The target is a DUF2093 domain-containing protein from Hyphomicrobiales.

Target sequence: MNRFESPRSSEAVLRYLDGDYEIVKHGSFVSCAVTGAPIPLDELKYWSVARQEPYASGLISFERELEMNPELRSRKKA

Starting antibody Fv, with heavy (HC) and light (LC) chains each numbered sequentially: VH: QVQLQQPGAELVKPGASVKLSCKASGYFFLSGYINWVKQRPGQGLEWIGNIYILDGETNYNERFKSKATLTVDTSSSTAYMQLSSLTSDDSAVYYCARSYEGSFAFDYWGQGTLVTVSA VL: EIVMTQAAPSVPVTPGESVSISCRSSKSLLDSFGQNYLYWFLQRPGQSPQLLIYRASNRHSGVPDRFSGSGSGTAFTLRISRVEAEDVGVYYCLQFLEKPYTFGAGTKLELK

In silico complex, binder last:
Amino acid sequence: MNRFESPRSSEAVLRYLDGDYEIVKHGSFVSCAVTGAPIPLDELKYWSVARQEPYASGLISFERELEMNPELRSRKKA
Amino acid sequence: QVQLQQPGAELVKPGASVKLSCKASGYFFLSGYINWVKQRPGQGLEWIGNIYILDGETNYNERFKSKATLTVDTSSSTAYMQLSSLTSDDSAVYYCARSYEGSFAFDYWGQGTLVTVSA
Amino acid sequence: EIVMTQAAPSVPVTPGESVSISCRSSKSLLDSFGQNYLYWFLQRPGQSPQLLIYRASNRHSGVPDRFSGSGSGTAFTLRISRVEAEDVGVYYCLQFLEKPYTFGAGTKLELK
Repeated sequence: MNRFESPRSSEAVLRYLDGDYEIVKHGSFVSCAVTGAPIPLDELKYWSVARQEPYASGLISFERELEMNPELRSRKKA
Repeated sequence: QVQLQQPGAELVKPGASVKLSCKASGYFFLSGYINWVKQRPGQGLEWIGNIYILDGETNYNERFKSKATLTVDTSSSTAYMQLSSLTSDDSAVYYCARSYEGSFAFDYWGQGTLVTVSA
Repeated sequence: EIVMTQAAPSVPVTPGESVSISCRSSKSLLDSFGQNYLYWFLQRPGQSPQLLIYRASNRHSGVPDRFSGSGSGTAFTLRISRVEAEDVGVYYCLQFLEKPYTFGAGTKLELK
């Protein structure tokens, strides 16, 4: 698919599920909840169902989990 | 709650160096950048550079490359900017502000450090 | 480097009026996803800058809806409807598309 021929990309709205998602509003990307980076839908791999949040990478997903679960942060000191 | 804490003021002599600090709290510091911004009294804002906290990689505005050195101490969640060979032109407020690799940027700023260069 | 121009150094206003502040860039601020990397800040006297608008038209959390951003490419506008006393200060635009990131010179909003 040639994304350079889409001069007006639009942001999708998704409902995130375990292992999948539903399209609520059609678009070509979502924005990472932590960084605001655009994530093309065909590259979207990481999200939280509980928080309804997409993430740009596994690292960002992991760091978001540490932020939301303080017990895990104490293990990081080792 | 996200905070960037900076000391309020530094009084220094011409020719000396000063190391300004920016201590981050309330968010996961490692995945972001700290930006440094200069504002001379009554003047506008100039971007000095930034540093990626996880690996210490720096980006400088060419105008400040010989003046500023950015470092980070990840264990204390503190970013630093050293200003060298101070002159009166360096008298200004210096802000730190966070950003990410993405569109979320400059949403939280430190209170600024007033650097006064005076004999 | 991208030059950001705010042509008006100051704008006088009566409380309750609506005003517009302009910002132009020397290069398009659109990224490959069609998002404009243009940001608006307010700096009140004696305070740090605070983010008002990100990506040209999105209000930052907690910013009143009387602030709105518009424009695309190289020309951008911040509109403040029904100006209040706490809106006094200097408004800056910033491009965050490419390094070095650059600010406009600022537009001071003053009460008459």

Every structure and binding effect here is a computational prediction, not a measurement.

Problem: Trial 1 makes HC Y100F and F104I in CDR-H3. Both original rings rest on target Val34 and Thr35, and HC Phe104 also covers target Gly36 and forms a backbone hydrogen bond with Thr35. How does binding respond?

Solution: The pair is predicted to weaken binding greatly, and no reliable pose emerges. Branched isoleucine may cover this loop less well than a flat ring, though the two mutations cannot be separated.

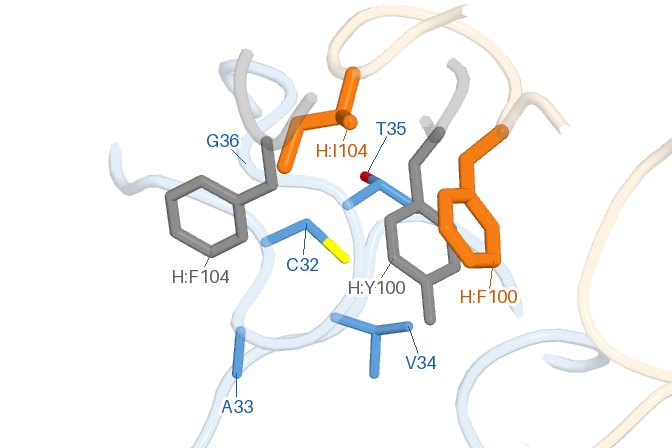
HC F104I and Y100F beside target Val34, Thr35 and Gly36, with old side chains gray, new ones orange and target residues blue. The close-ups each come from a single predicted structure, whose polar contacts are dashed; a bond that most other predictions lack is treated as absent in the text.

Problem: Trial 2 combines HC S31A, HC G32S and LC Q35R. HC Ser31 hydrogen-bonds to target Glu63, HC Gly32 has no lasting contact, and LC Gln35 lies against target Phe29. What follows?

Solution: These mutations are predicted to strengthen binding, and all three are carried forward. HC Ala31 trades the serine's bond for contact with target Leu59, while HC Ser32 adds no contact. LC Arg35 lies along target Phe29 and Pro38 and hydrogen-bonds to target Ser31 and the Gly36 backbone. Its long stem and polar tip seem suited to this mixed surface, although its share of the gain is unknown.

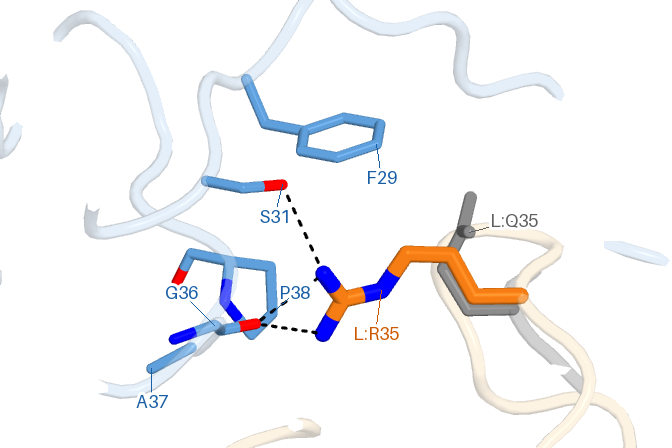
LC Q35R with target Phe29, Ser31, Gly36 and Pro38.

Problem: Trial 3 applies HC L30G, HC F104N and LC F33I to the best design so far. HC Leu30 grazes target Glu63, HC Phe104 covers the Val34–Gly36 loop, and LC Phe33 contacts target Ser9, Phe29, Pro38 and Pro40. What happens?

Solution: Predicted binding weakens sharply. The pose moves, HC Gly30 makes no steady contact, LC Ile33 misses target Pro40, and HC Phe28 loses target Glu67. HC Asn104 gains hydrogen bonds to the target backbone at Ala33 and Val34, but these probably cannot repay the lost nonpolar contact.

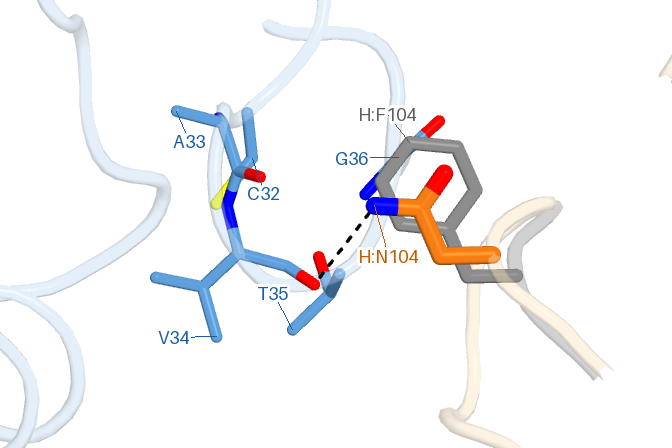
HC F104N against target Ala33 through Gly36.

Problem: Trial 4 pairs HC F104W with LC R35H. HC Phe104 sits on target Val34 through Gly36, and LC Arg35 touches target Phe29 and Pro38 while bonding to Ser31 and Gly36. How do the new rings fare?

Solution: They are predicted to weaken binding severely, leaving the pose uncertain. Histidine may be too short to replace arginine's bonds, and tryptophan may fit the loop differently.

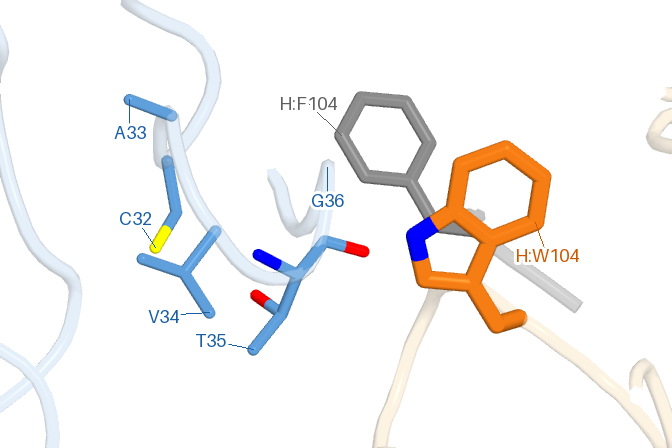
HC F104W near target Val34, Thr35 and Gly36.

Problem: Trial 5 introduces HC G102D and F104L. HC Gly102 brushes target Thr35, Gly36 and Ala37, beside the patch under HC Phe104. What is the effect?

Solution: A large weakening is predicted, with no dependable pose. Glycine may allow a tight CDR-H3 turn that aspartate disfavors, and leucine lacks phenylalanine's flat face.

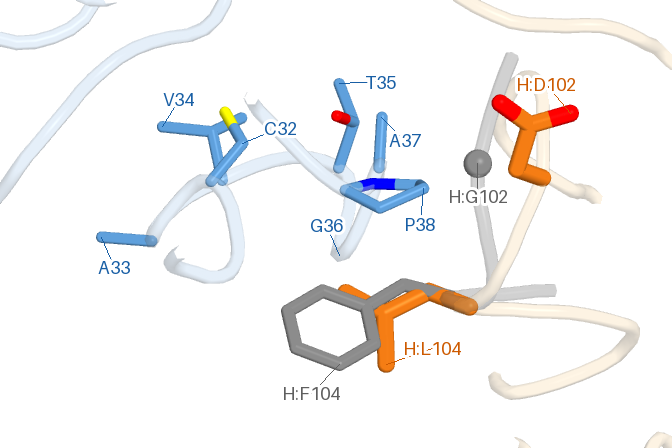
HC F104L and G102D along target Val34 through Ala37.

Problem: Trial 6 makes HC A31S, I34M and F104K. HC Ala31 touches target Leu59, HC Ile34 has no stable target contact, and HC Phe104 lies over target Val34 through Gly36. Which way does binding move?

Solution: The set is predicted to weaken binding. HC Ser31 keeps target Leu59 and regains its bond to Glu63, while HC Met34 stays out of contact. HC Lys104 retains target Val34 and Thr35 and bonds to the Ala33 backbone, but leaves Gly36. Its stem may only partly imitate the ring.

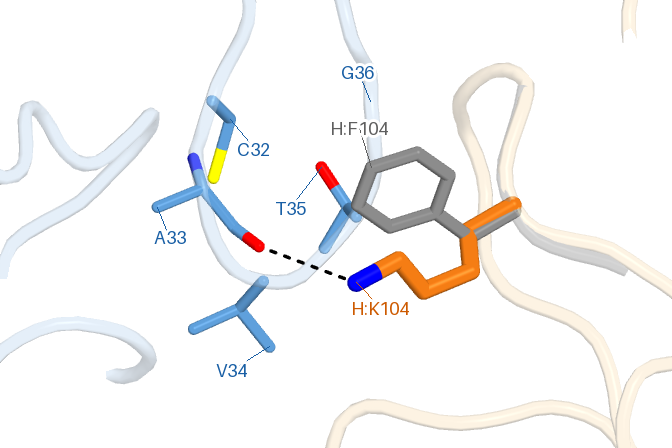
HC F104K with target Ala33 through Gly36.

Problem: Trial 7 tests HC Y52L and E101Y. HC Tyr52, in CDR-H2, skims target Leu59, and HC Glu101 skims target Thr35 and Ala37. What do changes at these margins do?

Solution: They are predicted to weaken binding greatly. HC Leu52 loses its contact, and HC Tyr101 only grazes target Thr35. Such small contact changes do not explain so large a loss.

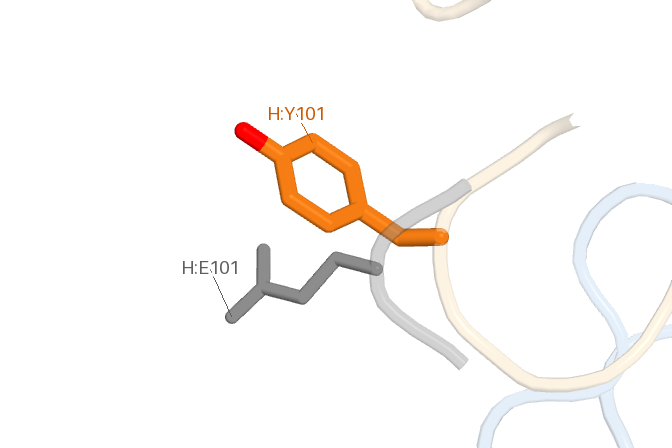
HC E101Y, with no target residue near enough to draw.

Problem: Trial 8 brings together HC A31I, L54I and E101Q. HC Ala31 rests on target Leu59, which HC Leu54 brushes, and HC Glu101 lightly meets target Thr35 and Ala37. What results?

Solution: Predicted binding is much weaker, and the antibody cannot be placed reliably. Isoleucine at HC position 31 might crowd the target helix, but no cause is isolated.

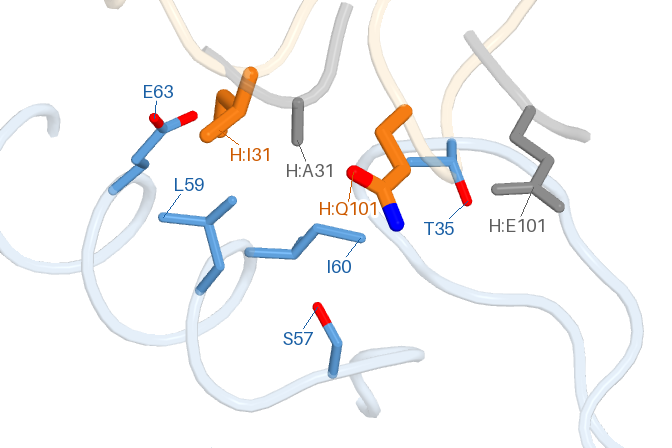
HC A31I and E101Q, laid onto the earlier design's pose, with target Thr35, Leu59 and Glu63.

Problem: Trial 9 combines HC G102L with LC L30I and S32G. HC Gly102 passes close to target Thr35 through Ala37, LC Leu30 has no steady contact, and LC Ser32 grazes target Ser9. How does the design fare?

Solution: The combination is predicted to weaken binding heavily and yields no trustworthy pose. Leucine could distort the CDR-H3 turn, although the LC mutations may contribute.

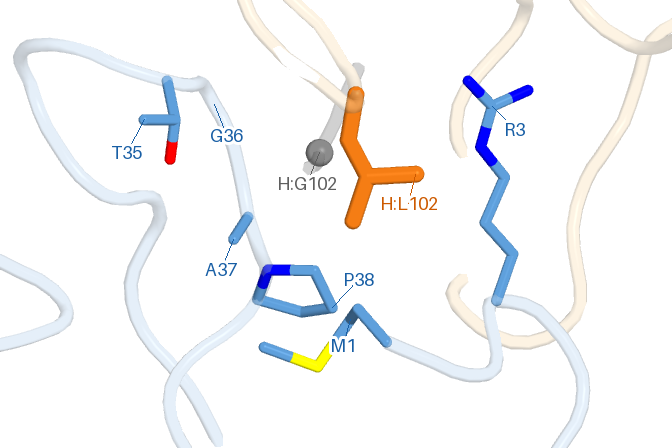
HC G102L beside target Thr35 through Pro38.

Problem: Trial 10 makes HC S103R and F104D. Both original residues form backbone hydrogen bonds with target Thr35. HC Ser103 also bonds to the target Gly36 backbone, and HC Phe104 covers Val34 through Gly36. What do two charges do here?

Solution: Binding is predicted to weaken drastically. HC Arg103 keeps the Thr35 bond, leans on target Thr35 and Gly36, and bonds to the Ala33 backbone instead of Gly36. HC Asp104 loses all steady contact, probably because a short, charged side chain suits this uncharged patch poorly.

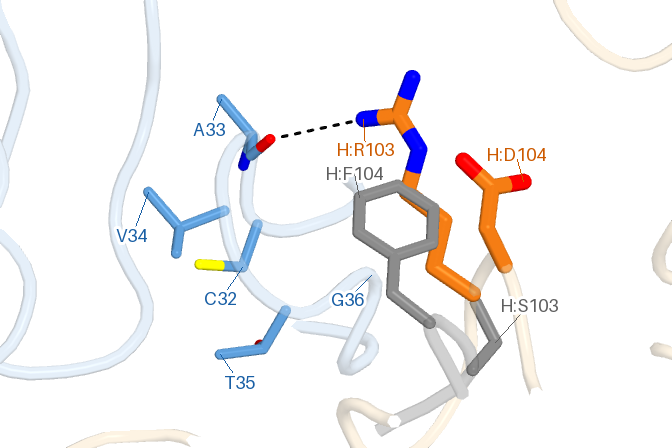
HC S103R and F104D with target Ala33 through Gly36.

Problem: Trial 11 alters CDR-L1 with LC S32N, F33T and R35Y. LC Ser32 brushes target Ser9, LC Phe33 and Arg35 share target Phe29 and Pro38, and the arginine bonds to target Ser31 and Gly36. What is the outcome?

Solution: The prediction is far weaker binding, without a settled pose. Threonine likely covers too little nonpolar surface, and tyrosine is unlikely to reproduce arginine's bonds.

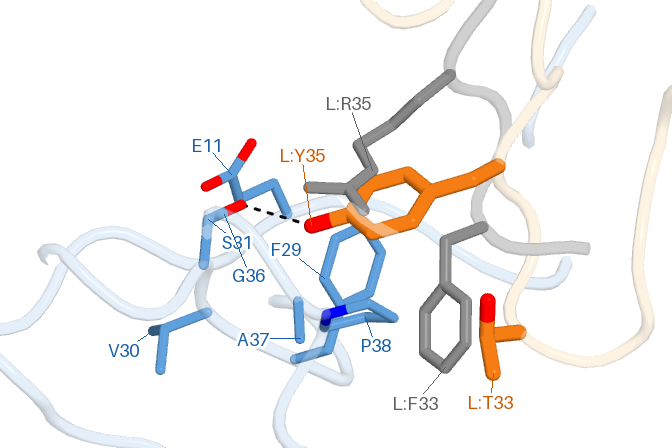
LC R35Y and F33T near target Phe29, Ser31, Gly36 and Pro38.

Problem: Trial 12 tries LC L30W and S32N. LC Leu30 has no lasting target contact, and LC Ser32 only skims target Ser9. Does binding change?

Solution: Predicted binding is essentially unchanged, and neither mutation is kept. LC Trp30 reaches target Arg8, while LC Asn32 still skims Ser9. A contact with this possibly flexible end of the target may be worth little.

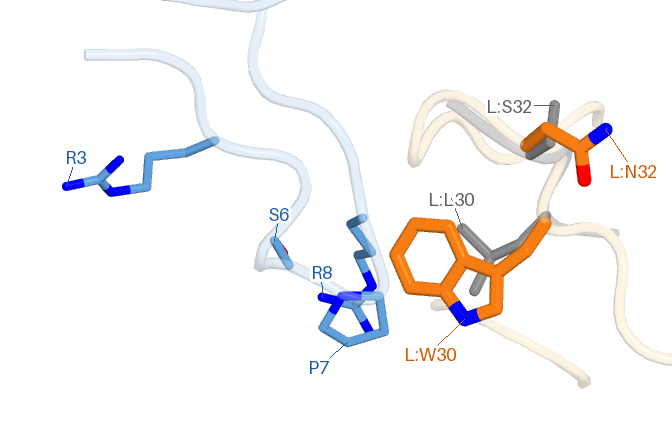
LC S32N and L30W near target Ser6, Pro7 and Arg8.

Problem: Trial 13 pairs HC Y100F with LC R55L. HC Tyr100 lies on target Val34 and Thr35, and LC Arg55, in CDR-L2, grazes target Ser31. What happens?

Solution: The pair is predicted to strengthen binding and becomes the best design so far. HC Phe100 keeps both contacts, while LC Leu55 makes no steady one. HC Phe29 now meets target Val34, Glu63 and Arg64, as HC Phe28 leaves Glu63. Removing the hydroxyl may help CDR-H1 settle, but either mutation could be responsible. The tolerance for phenylalanine here suggests that HC F104I drove the loss in trial 1.

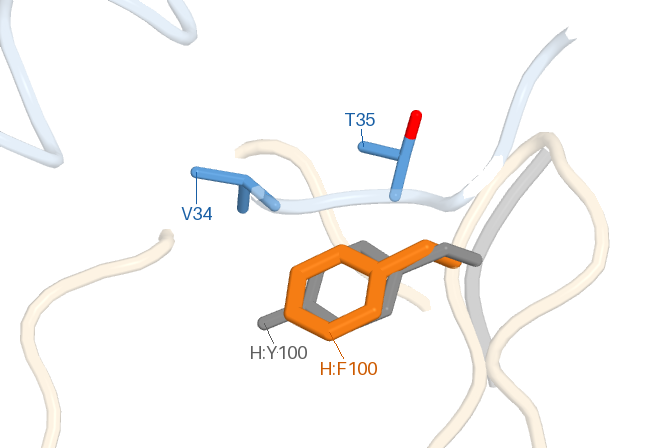
HC Y100F against target Val34 and Thr35.

Problem: Trial 14 makes HC L54G, E101D and F104W. HC Leu54 brushes target Leu59, HC Glu101 brushes target Thr35 and Ala37, and HC Phe104 covers target Val34 through Gly36. How does binding respond?

Solution: These mutations are predicted to weaken binding steeply. HC Gly54 loses its contact, and HC Asp101 keeps its light ones. HC Trp104 stays on target Thr35 and Gly36 but exchanges packing against Val34 for a bond to its backbone. HC Ala31 loses target Leu59 and Glu63, suggesting a looser hold on the helix.

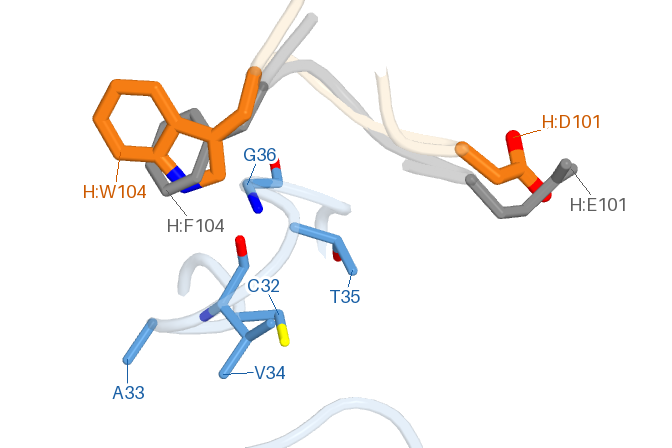
HC F104W and E101D near target Val34, Thr35 and Gly36.

Problem: Trial 15 combines HC F100S with LC F33Y and R35L. HC Phe100 touches target Val34 and Thr35, and LC Phe33 spans target Phe29, Pro38 and Pro40. LC Arg35 shares that surface and bonds to target Ser31 and Gly36. What follows?

Solution: A major weakening of binding is predicted. HC Ser100 trades its packing for a bond to the target Thr35 backbone, LC Tyr33 keeps only Pro40, and LC Leu35 stays on Phe29 and Pro38 without the hydrogen bonds. The antibody shifts, pulling HC Leu30 and Ala31 off the target helix, probably because several supports go at once.

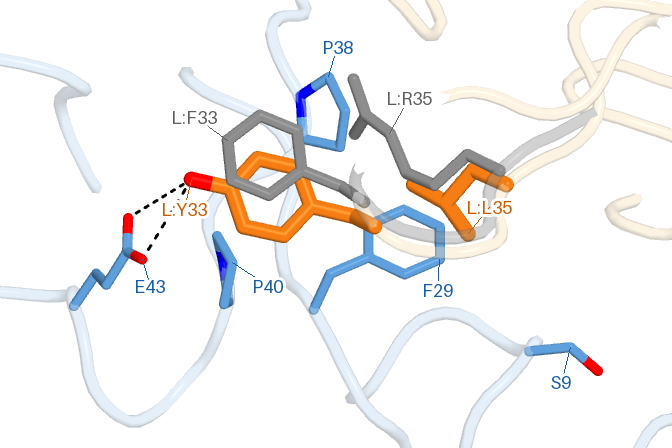
LC F33Y and R35L with target Phe29, Pro38 and Pro40, the old binder laid onto the new pose.

Problem: Trial 16 applies HC G102L and LC S32G. HC Gly102 skirts target Thr35 through Ala37, and LC Ser32 now has a backbone hydrogen bond to target Ser9. What results?

Solution: Binding is predicted to weaken greatly, with no credible pose. As in trial 9, a disturbed CDR-H3 turn or a looser CDR-L1 could be the cause.

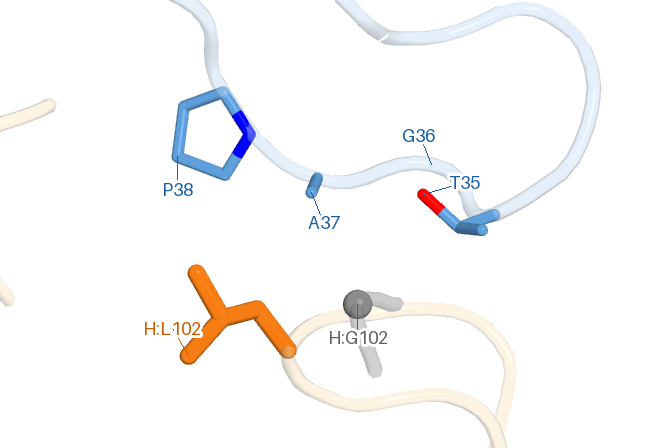
HC G102L alongside target Thr35, Gly36 and Ala37.

Problem: Trial 17 makes HC F100Y and G102N. HC Phe100 rests on target Val34 and Thr35, while HC Gly102 lightly meets target Thr35 through Ala37. What is the effect?

Solution: Together they are predicted to weaken binding substantially. HC Tyr100 keeps its contacts, HC Asn102 presses on target Gly36 and Ala37, and HC Phe104 gains target Ala33. However, HC Phe29 loses the contacts it gained in trial 13, hinting again that they depend on phenylalanine at HC position 100. Replacing the glycine may add strain.

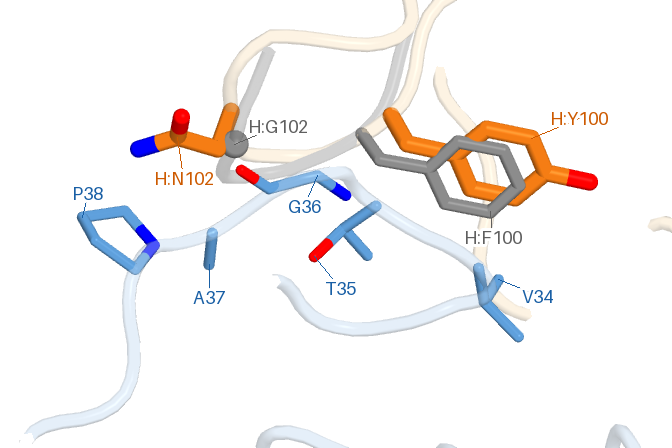
HC G102N and F100Y with target Val34 through Ala37.

The best design overall comes from trial 13 and carries HC S31A, G32S and Y100F with LC Q35R and R55L. It has a confidently modelled interface and is predicted to bind far more strongly than the starting antibody.

Final sequence: VH: QVQLQQPGAELVKPGASVKLSCKASGYFFLASYINWVKQRPGQGLEWIGNIYILDGETNYNERFKSKATLTVDTSSSTAYMQLSSLTSDDSAVYYCARSFEGSFAFDYWGQGTLVTVSA VL: EIVMTQAAPSVPVTPGESVSISCRSSKSLLDSFGRNYLYWFLQRPGQSPQLLIYLASNRHSGVPDRFSGSGSGTAFTLRISRVEAEDVGVYYCLQFLEKPYTFGAGTKLELK

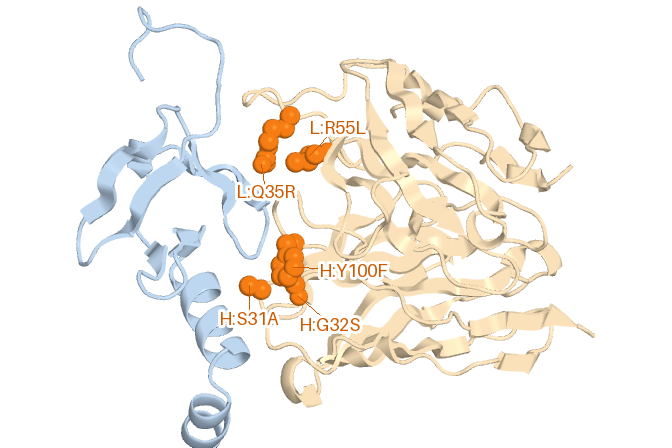
The final complex, target pale blue and binder pale orange, with side chains that differ from the start as orange spheres.

The predictions favor a binder that holds three areas of this target. On the Val34–Gly36 loop, they favor phenylalanines at HC positions 100 and 104, backbone bonds to Thr35 from HC Ser103 and Phe104, and glycine at HC position 102. On the surface around target Phe29, Pro38 and Pro40, they favor the ring of LC Phe33 and the long, hydrogen-bonding LC Arg35. Along the target helix from Leu59 to Glu67, they favor nonpolar HC Phe28, Phe29 and small Ala31, with the backbone of HC Leu30 and Ala31 bonding to Glu63.

The predictions disfavor trading these rings for polar side chains, even when new hydrogen bonds appear. Every variant that replaces HC Glu101, Gly102 or Phe104, or LC Phe33 or Arg35, is predicted to bind more weakly, though each carries other mutations too, so no single position is proven essential.